# Editing a minibinder against PhoU

The target is the phosphate-specific transport system accessory protein PhoU from Rhodanobacteraceae.

Target sequence: MDIQNHHIVKSYDAELQRLMSEIADMGDVALTQVEHSLLALEGRDATLARQVIDGDDAIDTREREVSHEVLRLLALRQPSARDLREVMAALRIASDIERIADHAVGVARLSLAMPAGEGGFPENLHALGLLTCDIVHEVLRAWRATDAALAHAVWQRDDDLDRTHAVLFHDLLARMRQTPDDAAWCTHLMFVAKNLERIGDHATNIAENVWFVVEGESGLS

Starting binder sequence: MSEERRRYIDEIEELFMEIFETDQRLSAVNALIREAIRRADEDGDDEDEGEEDMEAIRALDAIADELEDELDEAEDRAYRLAEALTRAR

The predicted pose of the binder on its target:
């Protein structure tokens, strides 16, 4: 009796740990897509941009497969069973990772659609891109390690990302009104910045769920 | 600046304000989802409360999905405006 229950619990825990590792691996692919989308944008590399767009189907498929298996594990829970927080966090984090990849595709599409411009790549957009990639990288480390302190540190960095985005947005809007011939170029960059801000928001959601799993509290402050 | 370009710039600014407001609502809903999950975890073994808690979580998830769809739709509109600006040059 106890031996059979012990084997069932071990199999469930082992399966959940494998799925959590698979979610982190999906995250590494999504981060690569973000990095490649920014390289494509800055270098005007249409081949790389198309590779990012074409690669999204694989992440979509992996997210649906992982989410289905997480939901299967949820259906196996008994009333006194395992930590609901871990199962729900895994499901939500897998969704956030897929959203991060979707926004990387958005950046790649904007790179392909961007009009010819005479201005250089804005320094604060480059800085926003680096910050976004670093936040995604660090939150995936927090997920792999179940590290609440690292998750909290990542969560705090969202303020820096939001400020950087706000400054860039206002600078581009002002430039668009002062130099209307730059309006299309500025608008594309404003939308690139918004995609990066959305990536940061999804990384912050991941951080909040890592914190939630470890500490049991519903929000960070 | 042509009247057409001025109209597009004004529409773009309004659209980004709409996106910002929707982002704030989505953040609030995500916090409510985590609170609902926390309550479900506290209720633990109570099957009647557990079913109500899961129903609440699903309802909040549906609201978050709707807000995500609103953001996606605003993004599509912004793409179309950016294309129109490119053509108007």
């Amino acid at each position: 009796m106890d031996i059979q229950n012990h084997h069932i619990v071990k199999s469930y825990d082992a399966e959940l740990q494998r799925l959590m590792s698979e979610i982190a691996d999906m995250g590494d692919v999504a981060l690569t897509q973000v990095e490649h989308s920014l390289l494509a944008l800055e270098g005007r590399d249409a081949t790389l941009a198309r590779q990012v767009i074409d690669g999204d189907d694989a992440i979509d498929t992996r997210e649906r497969e992982v989410s289905h298996e997480v939901l299967r594990l949820l259906a196996l829970r008994q009333p006194s069973a395992r930590d609901l927080r871990e199962v729900m966090a895994a499901l939500r984090i897998a969704s956030d990772i897929e959203r991060i990849a979707d926004h990387a595709v958005g950046v790649a599409r904007l790179s392909l659609a961007m009009p010819a411009g005479e201005g250089g790549f804005p320094e604060n957009l480059h800085a926003l891109g680096l910050l976004t990639c670093d936040i995604v990288h660090e939150v995936l480390r927090a997920w792999r390690a179940t590290d609440a302190a690292l998750a909290h540190a990542v969560w705090q960095r969202d303020d820096d990302l939001d400020r950087t985005h706000a400054v860039l947005f206002h600078d581009l809007l002002a430039r668009m009104r002062q130099t209307p011939d730059d309006a299309a170029w500025c608008t594309h960059l404003m939308f690139v910045a918004k995609n990066l801000e959305r990536i940061g928001d999804h990384a912050t959601n991941i951080a909040e769920n890592v914190w939630f799993v470890v500490e049991g509290e519903s929000g960070l402050s | 600046m042509s009247e057409e370009r001025r109209r597009y710039i004004d529409e773009i600014e309004e659209l980004f304000m709409e996106i910002f407001e929707t982002d704030q609502r989505l953040s609030a809903v995500n916090a409510l989802i985590r609170e609902a999950i926390r309550r479900a975890d506290e209720d633990g073994d109570d099957e009647d409360e557990g079913e109500e808690d899961m129903e609440a979580i699903r309802a909040l998830d549906a609201i978050a999905d709707e807000l995500e769809d609103e953001l996606d739709e605003a993004e599509d509109r912004a793409y179309r405006l950016a294309e129109a600006l490119t053509r108007a040059r």

All structures and binding outcomes here are computed predictions, not laboratory measurements.

## p.Glu68Arg

Q: Binder Glu68, in helix 2, forms salt bridges with target Arg99 and Arg198. Does p.Glu68Arg make the binder less sticky in the prediction?

A: Yes, it is predicted to be less sticky and is discarded. Arg68 finds no steady partner, probably because the target's arginines repel it.

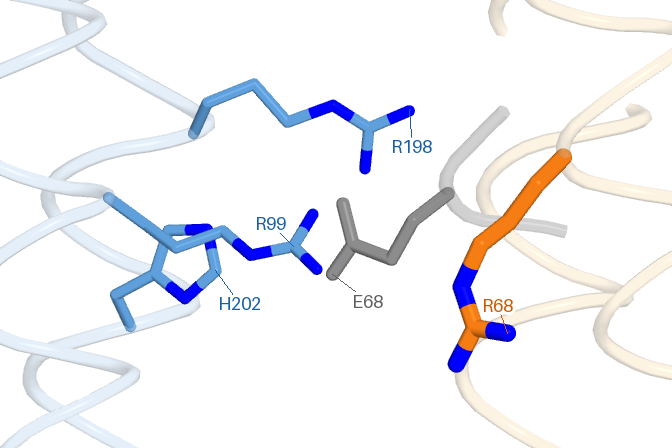
Binder edit p.Glu68Arg (old side chain gray, new orange) with target Arg99, Arg198 and His202 (blue). Only one of the repeated predictions is pictured each time, with dashes for its possible hydrogen bonds; a bond that most other predictions lack is treated as absent in the text.

## p.Phe16Val + p.Arg34Lys + p.Leu85Asn

Q: Binder Phe16 nestles against target Phe169, Met190, Phe191 and Lys194, Arg34 pairs with target Glu208, and Leu85 covers target Ala183 and Ala184. True or false: p.Phe16Val + p.Arg34Lys + p.Leu85Asn strengthens predicted binding.

A: False; predicted binding is far weaker, and the parent sequence stays. No reliable pose emerges. Lost hydrophobic packing is plausible, but no edit is isolated.

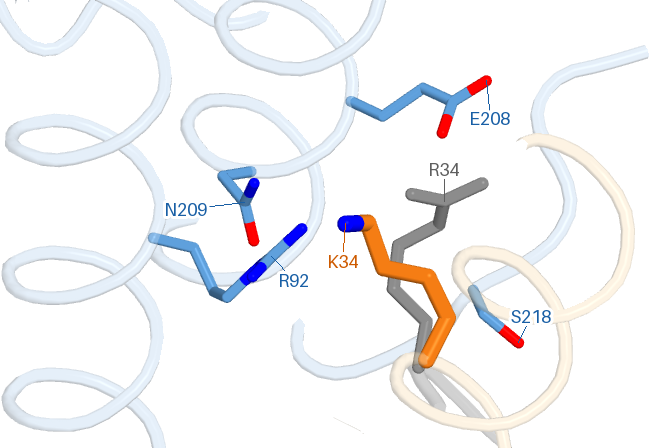
Binder edit p.Arg34Lys with target Arg92, Glu208, Asn209 and Ser218.

## p.Ile9Leu + p.Asp10Pro + p.Arg34Asp

Q: In binder helix 1, Ile9 touches target Met176 and Arg177, while Asp10 and Arg34 pair with target Arg177 and Glu208, respectively. How does p.Ile9Leu + p.Asp10Pro + p.Arg34Asp compare with the parent sequence?

A: Its predicted affinity falls far short, so it is dropped. Its placement is uncertain. Proline may disrupt the helix, and Asp34 may repel target Glu208.

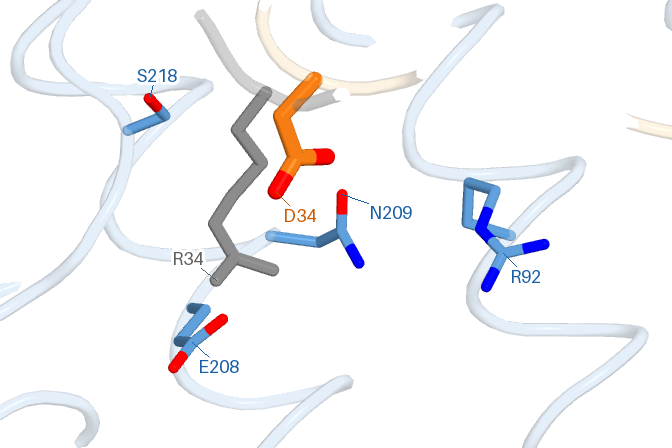
Binder edit p.Arg34Asp with target Arg92, Glu208, Asn209 and Ser218.

## p.Asp45Glu

Q: Binder Asp45 lies in a loop without lasting target contact. Is the binder expected to be less sticky with p.Asp45Glu?

A: No, it is predicted to be about equally sticky, and the parent sequence remains. Glu45 keeps the charge and likewise lacks a partner.

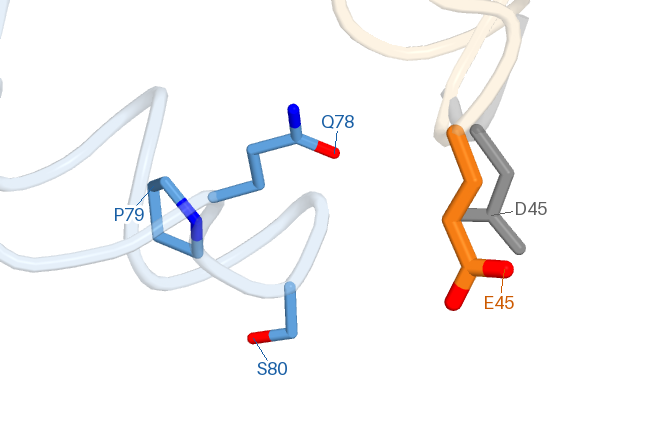
Binder edit p.Asp45Glu with target Gln78, Pro79 and Ser80.

## p.Met1Ile + p.Glu75Thr + p.Thr86Val

Q: Binder Met1 rests on target Pro180, Glu75 grazes target His103, and Thr86 brushes target Pro115, Ala184 and His188. True or false: p.Met1Ile + p.Glu75Thr + p.Thr86Val strengthens modelled binding.

A: False; modelled binding gets much weaker, and the edits are discarded. With no dependable pose, contacts cannot explain the loss.

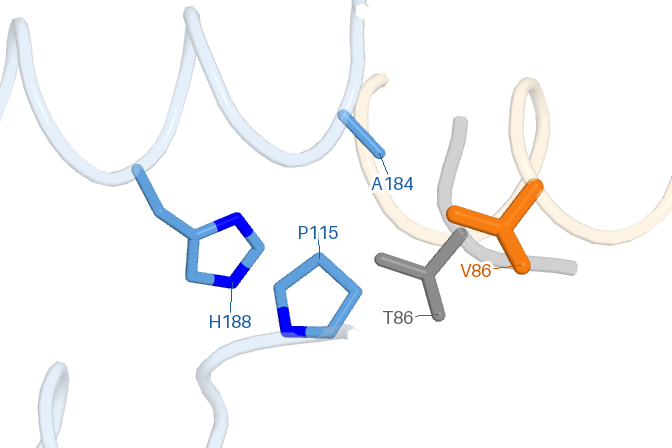
Binder edit p.Thr86Val with target Pro115, Ala184 and His188.

## p.Ile12Met + p.Ile33Val + p.Glu47Leu

Q: Binder Ile12 and Ile33 lean on target Thr187 and Arg92, respectively; Glu47 has no steady partner. How does p.Ile12Met + p.Ile33Val + p.Glu47Leu measure up to the parent sequence?

A: It falls far behind in computed affinity and is set aside. The binder cannot be placed confidently, leaving the cause unclear.

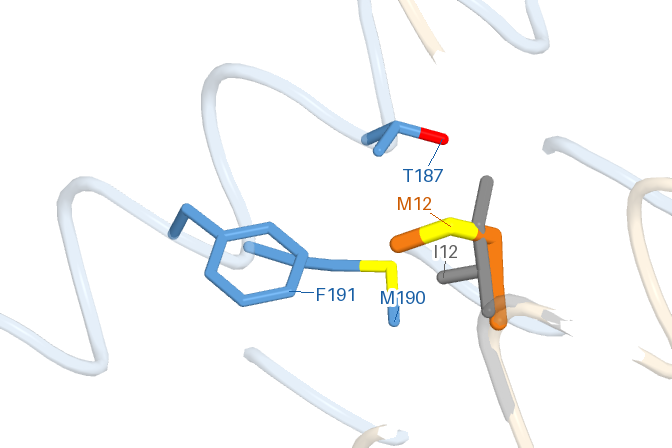
Binder edit p.Ile12Met with target Thr187, Met190 and Phe191.

## p.Arg5Asn + p.Glu13Leu + p.Ile33Leu

Q: Binder Arg5 and Glu13 form salt bridges with target Asp181 and Arg177, respectively, and Ile33 touches target Arg92. Does p.Arg5Asn + p.Glu13Leu + p.Ile33Leu reduce predicted stickiness?

A: No, the prediction is about the same, and the parent sequence stays. The pose shifts: Asn5 and Leu33 lack steady contacts, while Leu13 lies against target Leu173, Met176 and Arg177. Hydrophobic packing may offset the lost salt bridges.

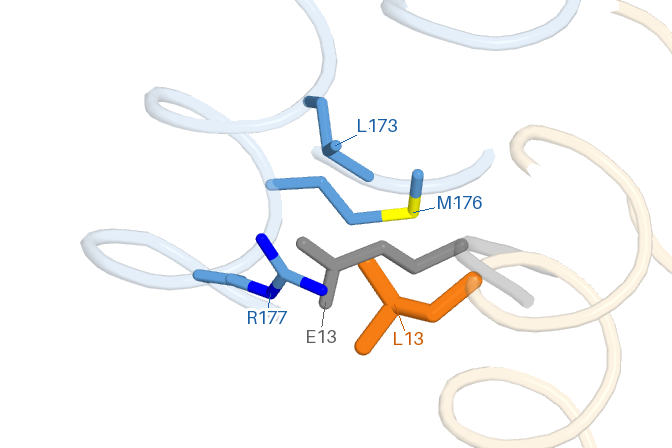
Binder edit p.Glu13Leu with target Leu173, Met176 and Arg177, the old binder overlaid on the new pose.

## p.Ile9Met + p.Arg34His + p.Asp41Tyr

Q: Binder Ile9 contacts target Met176 and Arg177, while Arg34 and Asp41 pair with target Glu208 and Arg85, respectively. True or false: p.Ile9Met + p.Arg34His + p.Asp41Tyr tightens predicted binding.

A: False; predicted binding weakens sharply, and the candidate is dropped. No trustworthy pose results. Removing two salt-bridging charges is a possible cause.

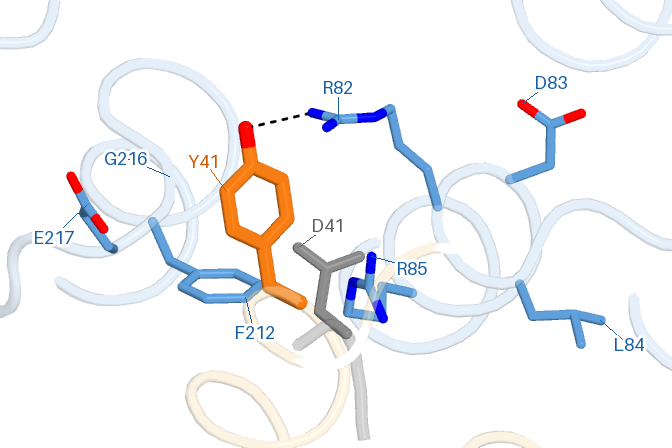
Binder edit p.Asp41Tyr with target residues including Leu84, Arg85 and Phe212.

## p.Glu35Arg

Q: Binder Glu35, in helix 1, hydrogen-bonds to target Ser218. How does p.Glu35Arg compare with the parent sequence?

A: It falls short in predicted affinity and is not kept. Arg35 has no steady contact, and the hydrogen bonds from binder Asn30 to target Arg92 and binder Arg34 to target Ser218 disappear. Another positive charge beside Arg34 may unsettle this stretch.

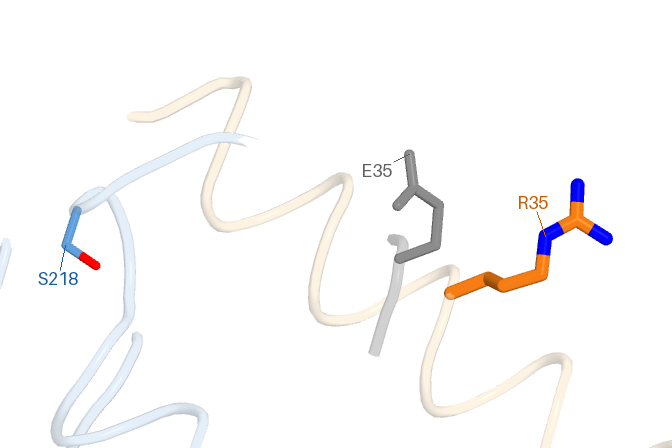
Binder edit p.Glu35Arg with target Ser218.

## p.Ile19Val

Q: Binder Ile19, in helix 1, sits against target Lys194. Does p.Ile19Val make the modelled binder less sticky?

A: No, modelled stickiness is about equal, so the parent sequence stands. Val19 still reaches target Lys194, suggesting that the missing methyl group matters little.

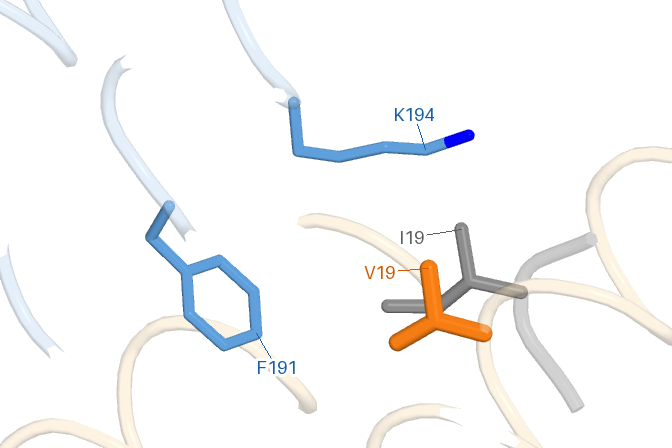
Binder edit p.Ile19Val with target Phe191 and Lys194.

## p.Asp23Glu + p.Arg38Gln + p.Glu75Phe

Q: Binder Asp23 pairs with target Lys194 and Arg198, Arg38 rests on target Phe212 and Ser218, and Glu75 skims target His103. True or false: p.Asp23Glu + p.Arg38Gln + p.Glu75Phe strengthens predicted binding.

A: True, predicted binding improves greatly, and this candidate becomes the parent sequence. Glu23 keeps both salt bridges and adds packing against target Arg198, though it remains near the target's acidic Glu197 and Asp201. Gln38 hydrogen-bonds to the target backbone at Gly216 and Ser218. Phe75 settles against target His103, Lys194, Asn195 and Arg198. Longer reach, new hydrogen bonds and a ring covering the hydrocarbon parts of side chains may all help; their shares are unknown.

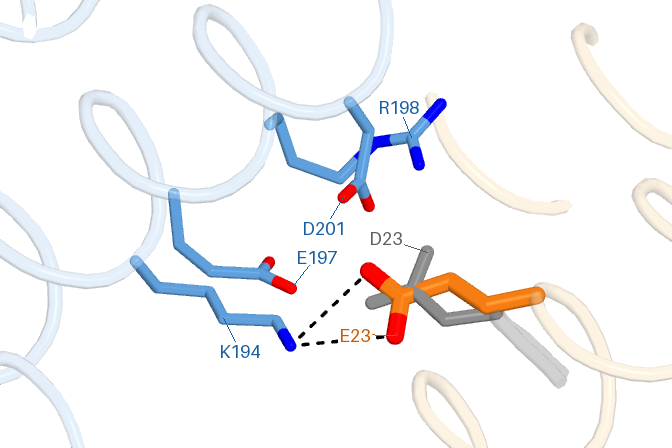
Binder edit p.Asp23Glu with target Lys194, Glu197, Arg198 and Asp201.

## p.Ile12Val + p.Leu26Ile + p.Ile37Met

Q: In binder helix 1, Ile12 contacts target Thr187 and Phe191, Leu26 grazes target Arg198, and Ile37 meets target Met88 and Phe212. How does p.Ile12Val + p.Leu26Ile + p.Ile37Met fare against the parent sequence?

A: It outperforms the parent sequence in predicted affinity and replaces it. Val12 keeps both partners, Ile26 has none, and Met37 retains target Phe212. Elsewhere, binder Ile9, Asp69 and Leu71 gain contacts with target Ala183, Arg99 and Arg198, respectively, so the benefit may come from subtly reseated helices.

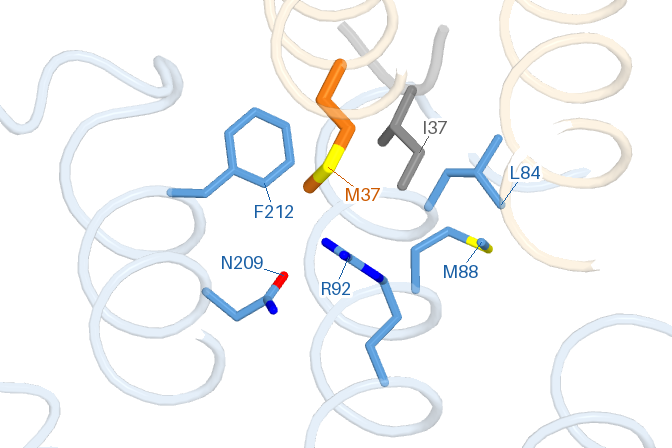
Binder edit p.Ile37Met with target residues including Met88, Arg92 and Phe212.

## p.Asp69Gln + p.Leu85Val + p.Arg89Leu

Q: Binder Asp69 pairs with target Arg99, Leu85 covers target Ala183, Ala184 and Thr187, and Arg89 hydrogen-bonds to the target's Ala116 backbone. Does p.Asp69Gln + p.Leu85Val + p.Arg89Leu lower expected stickiness?

A: No, predicted stickiness hardly changes, and the edits are not retained. Gln69 loses the salt bridge, Val85 keeps only target Ala184, and Leu89 brushes target Ala183. Binder Glu68 now pairs with target Arg99, perhaps compensating.

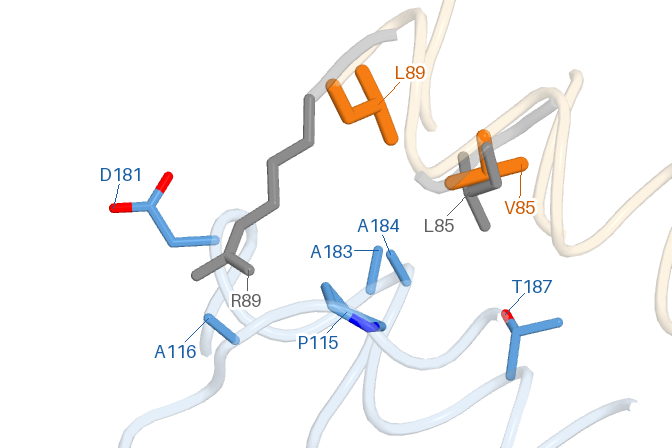
Binder edits p.Leu85Val + p.Arg89Leu with target residues including Ala116, Ala183, Ala184 and Thr187.

## p.Glu49Leu + p.Tyr79Val + p.Thr86Glu

Q: Binder Glu49 lacks steady contacts, and Thr86 touches target Pro115. Binder Tyr79 covers target Gly106, Arg109 and Leu110 and hydrogen-bonds to target Asn195. True or false: p.Glu49Leu + p.Tyr79Val + p.Thr86Glu strengthens computed binding.

A: False; computed binding is essentially unchanged, and the parent sequence stays. Leu49 remains unengaged, Val79 keeps only target Leu110, and Glu86 still meets target Pro115. New packing of binder Leu15 and Phe75 against target Phe191 may offset the lost ring.

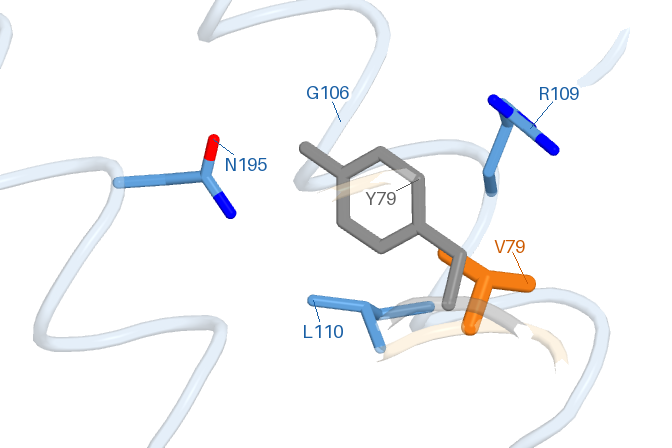
Binder edit p.Tyr79Val with target Gly106, Arg109, Leu110 and Asn195.

## p.Ala78Gly

Q: Binder Ala78, in helix 2, lies against target Phe191. How does p.Ala78Gly compare with the parent sequence?

A: It comes out ahead in predicted affinity and becomes the parent sequence. Gly78 only grazes target Phe191, but binder Leu15 and Ile19 now reach that ring as Val12 loses it. Removing the methyl group may let the ring settle against helix 1.

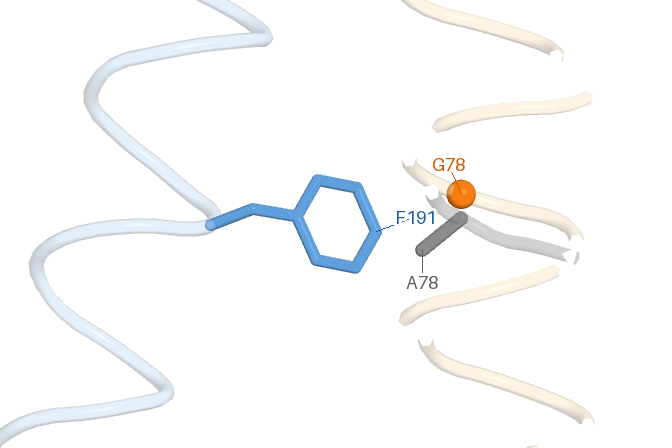
Binder edit p.Ala78Gly with target Phe191.

## p.Glu51Asp + p.Met54Ile + p.Thr86Glu

Q: In binder helix 2, Glu51 has no steady partner, Met54 touches target Met88, and Thr86 skims target Pro115, Ala184 and His188. Is the binder predicted to be less sticky with p.Glu51Asp + p.Met54Ile + p.Thr86Glu?

A: No, predicted stickiness is about equal, and the parent sequence remains. Asp51 stays unengaged, Ile54 switches to target Leu74, and Glu86 rests on target Pro115. One hydrophobic contact may simply replace another.

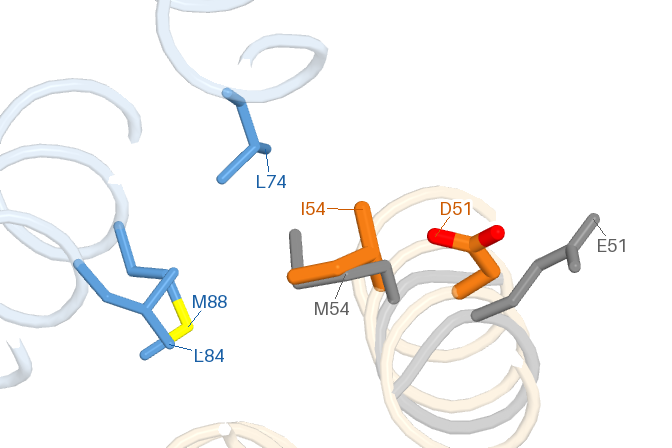
Binder edits p.Glu51Asp + p.Met54Ile with target Leu74, Leu84 and Met88.

## What the predictions favor

The best design carries p.Ile12Val + p.Asp23Glu + p.Leu26Ile + p.Ile37Met + p.Arg38Gln + p.Glu75Phe + p.Ala78Gly and is predicted to bind far better than the start.

Final sequence: MSEERRRYIDEVEELFMEIFETEQRISAVNALIREAMQRADEDGDDEDEGEEDMEAIRALDAIADELEDELDEAFDRGYRLAEALTRAR

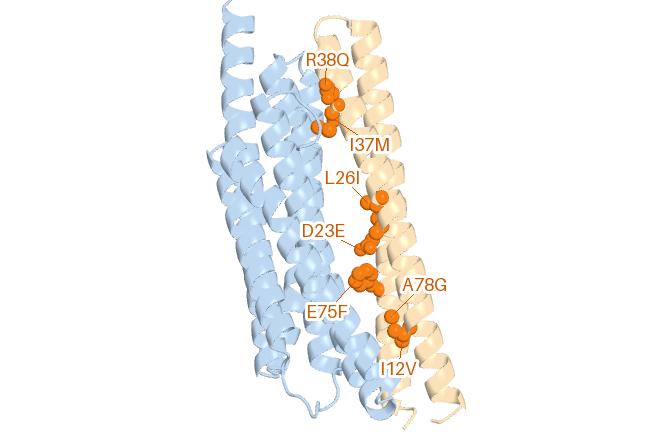
The final complex, with the target pale blue, the binder pale orange and side chains that differ from the start as orange spheres.

The predictions favor hydrophobic side chains around target Phe191: binder Leu15, Phe16, Ile19 and Phe75, with glycine at 78 apparently leaving room. They favor acidic residues facing the target's positive charges: binder Glu23 for target Lys194 and Arg198, Glu68 and its acidic neighbors for target Arg99 and Arg198, and Asp41 for target Arg85. Late in helix 1, the best model uses positive Arg34 for target Glu208, nonpolar Met37 for target Phe212, and polar Gln38 for target Ser218.

The clearest edits to avoid are arginines at binder positions 35 and 68, each of which alone weakens predicted binding. Replacing Arg34, shrinking Phe16 or putting proline in helix 1 also looks risky, though that evidence comes only from combined edits.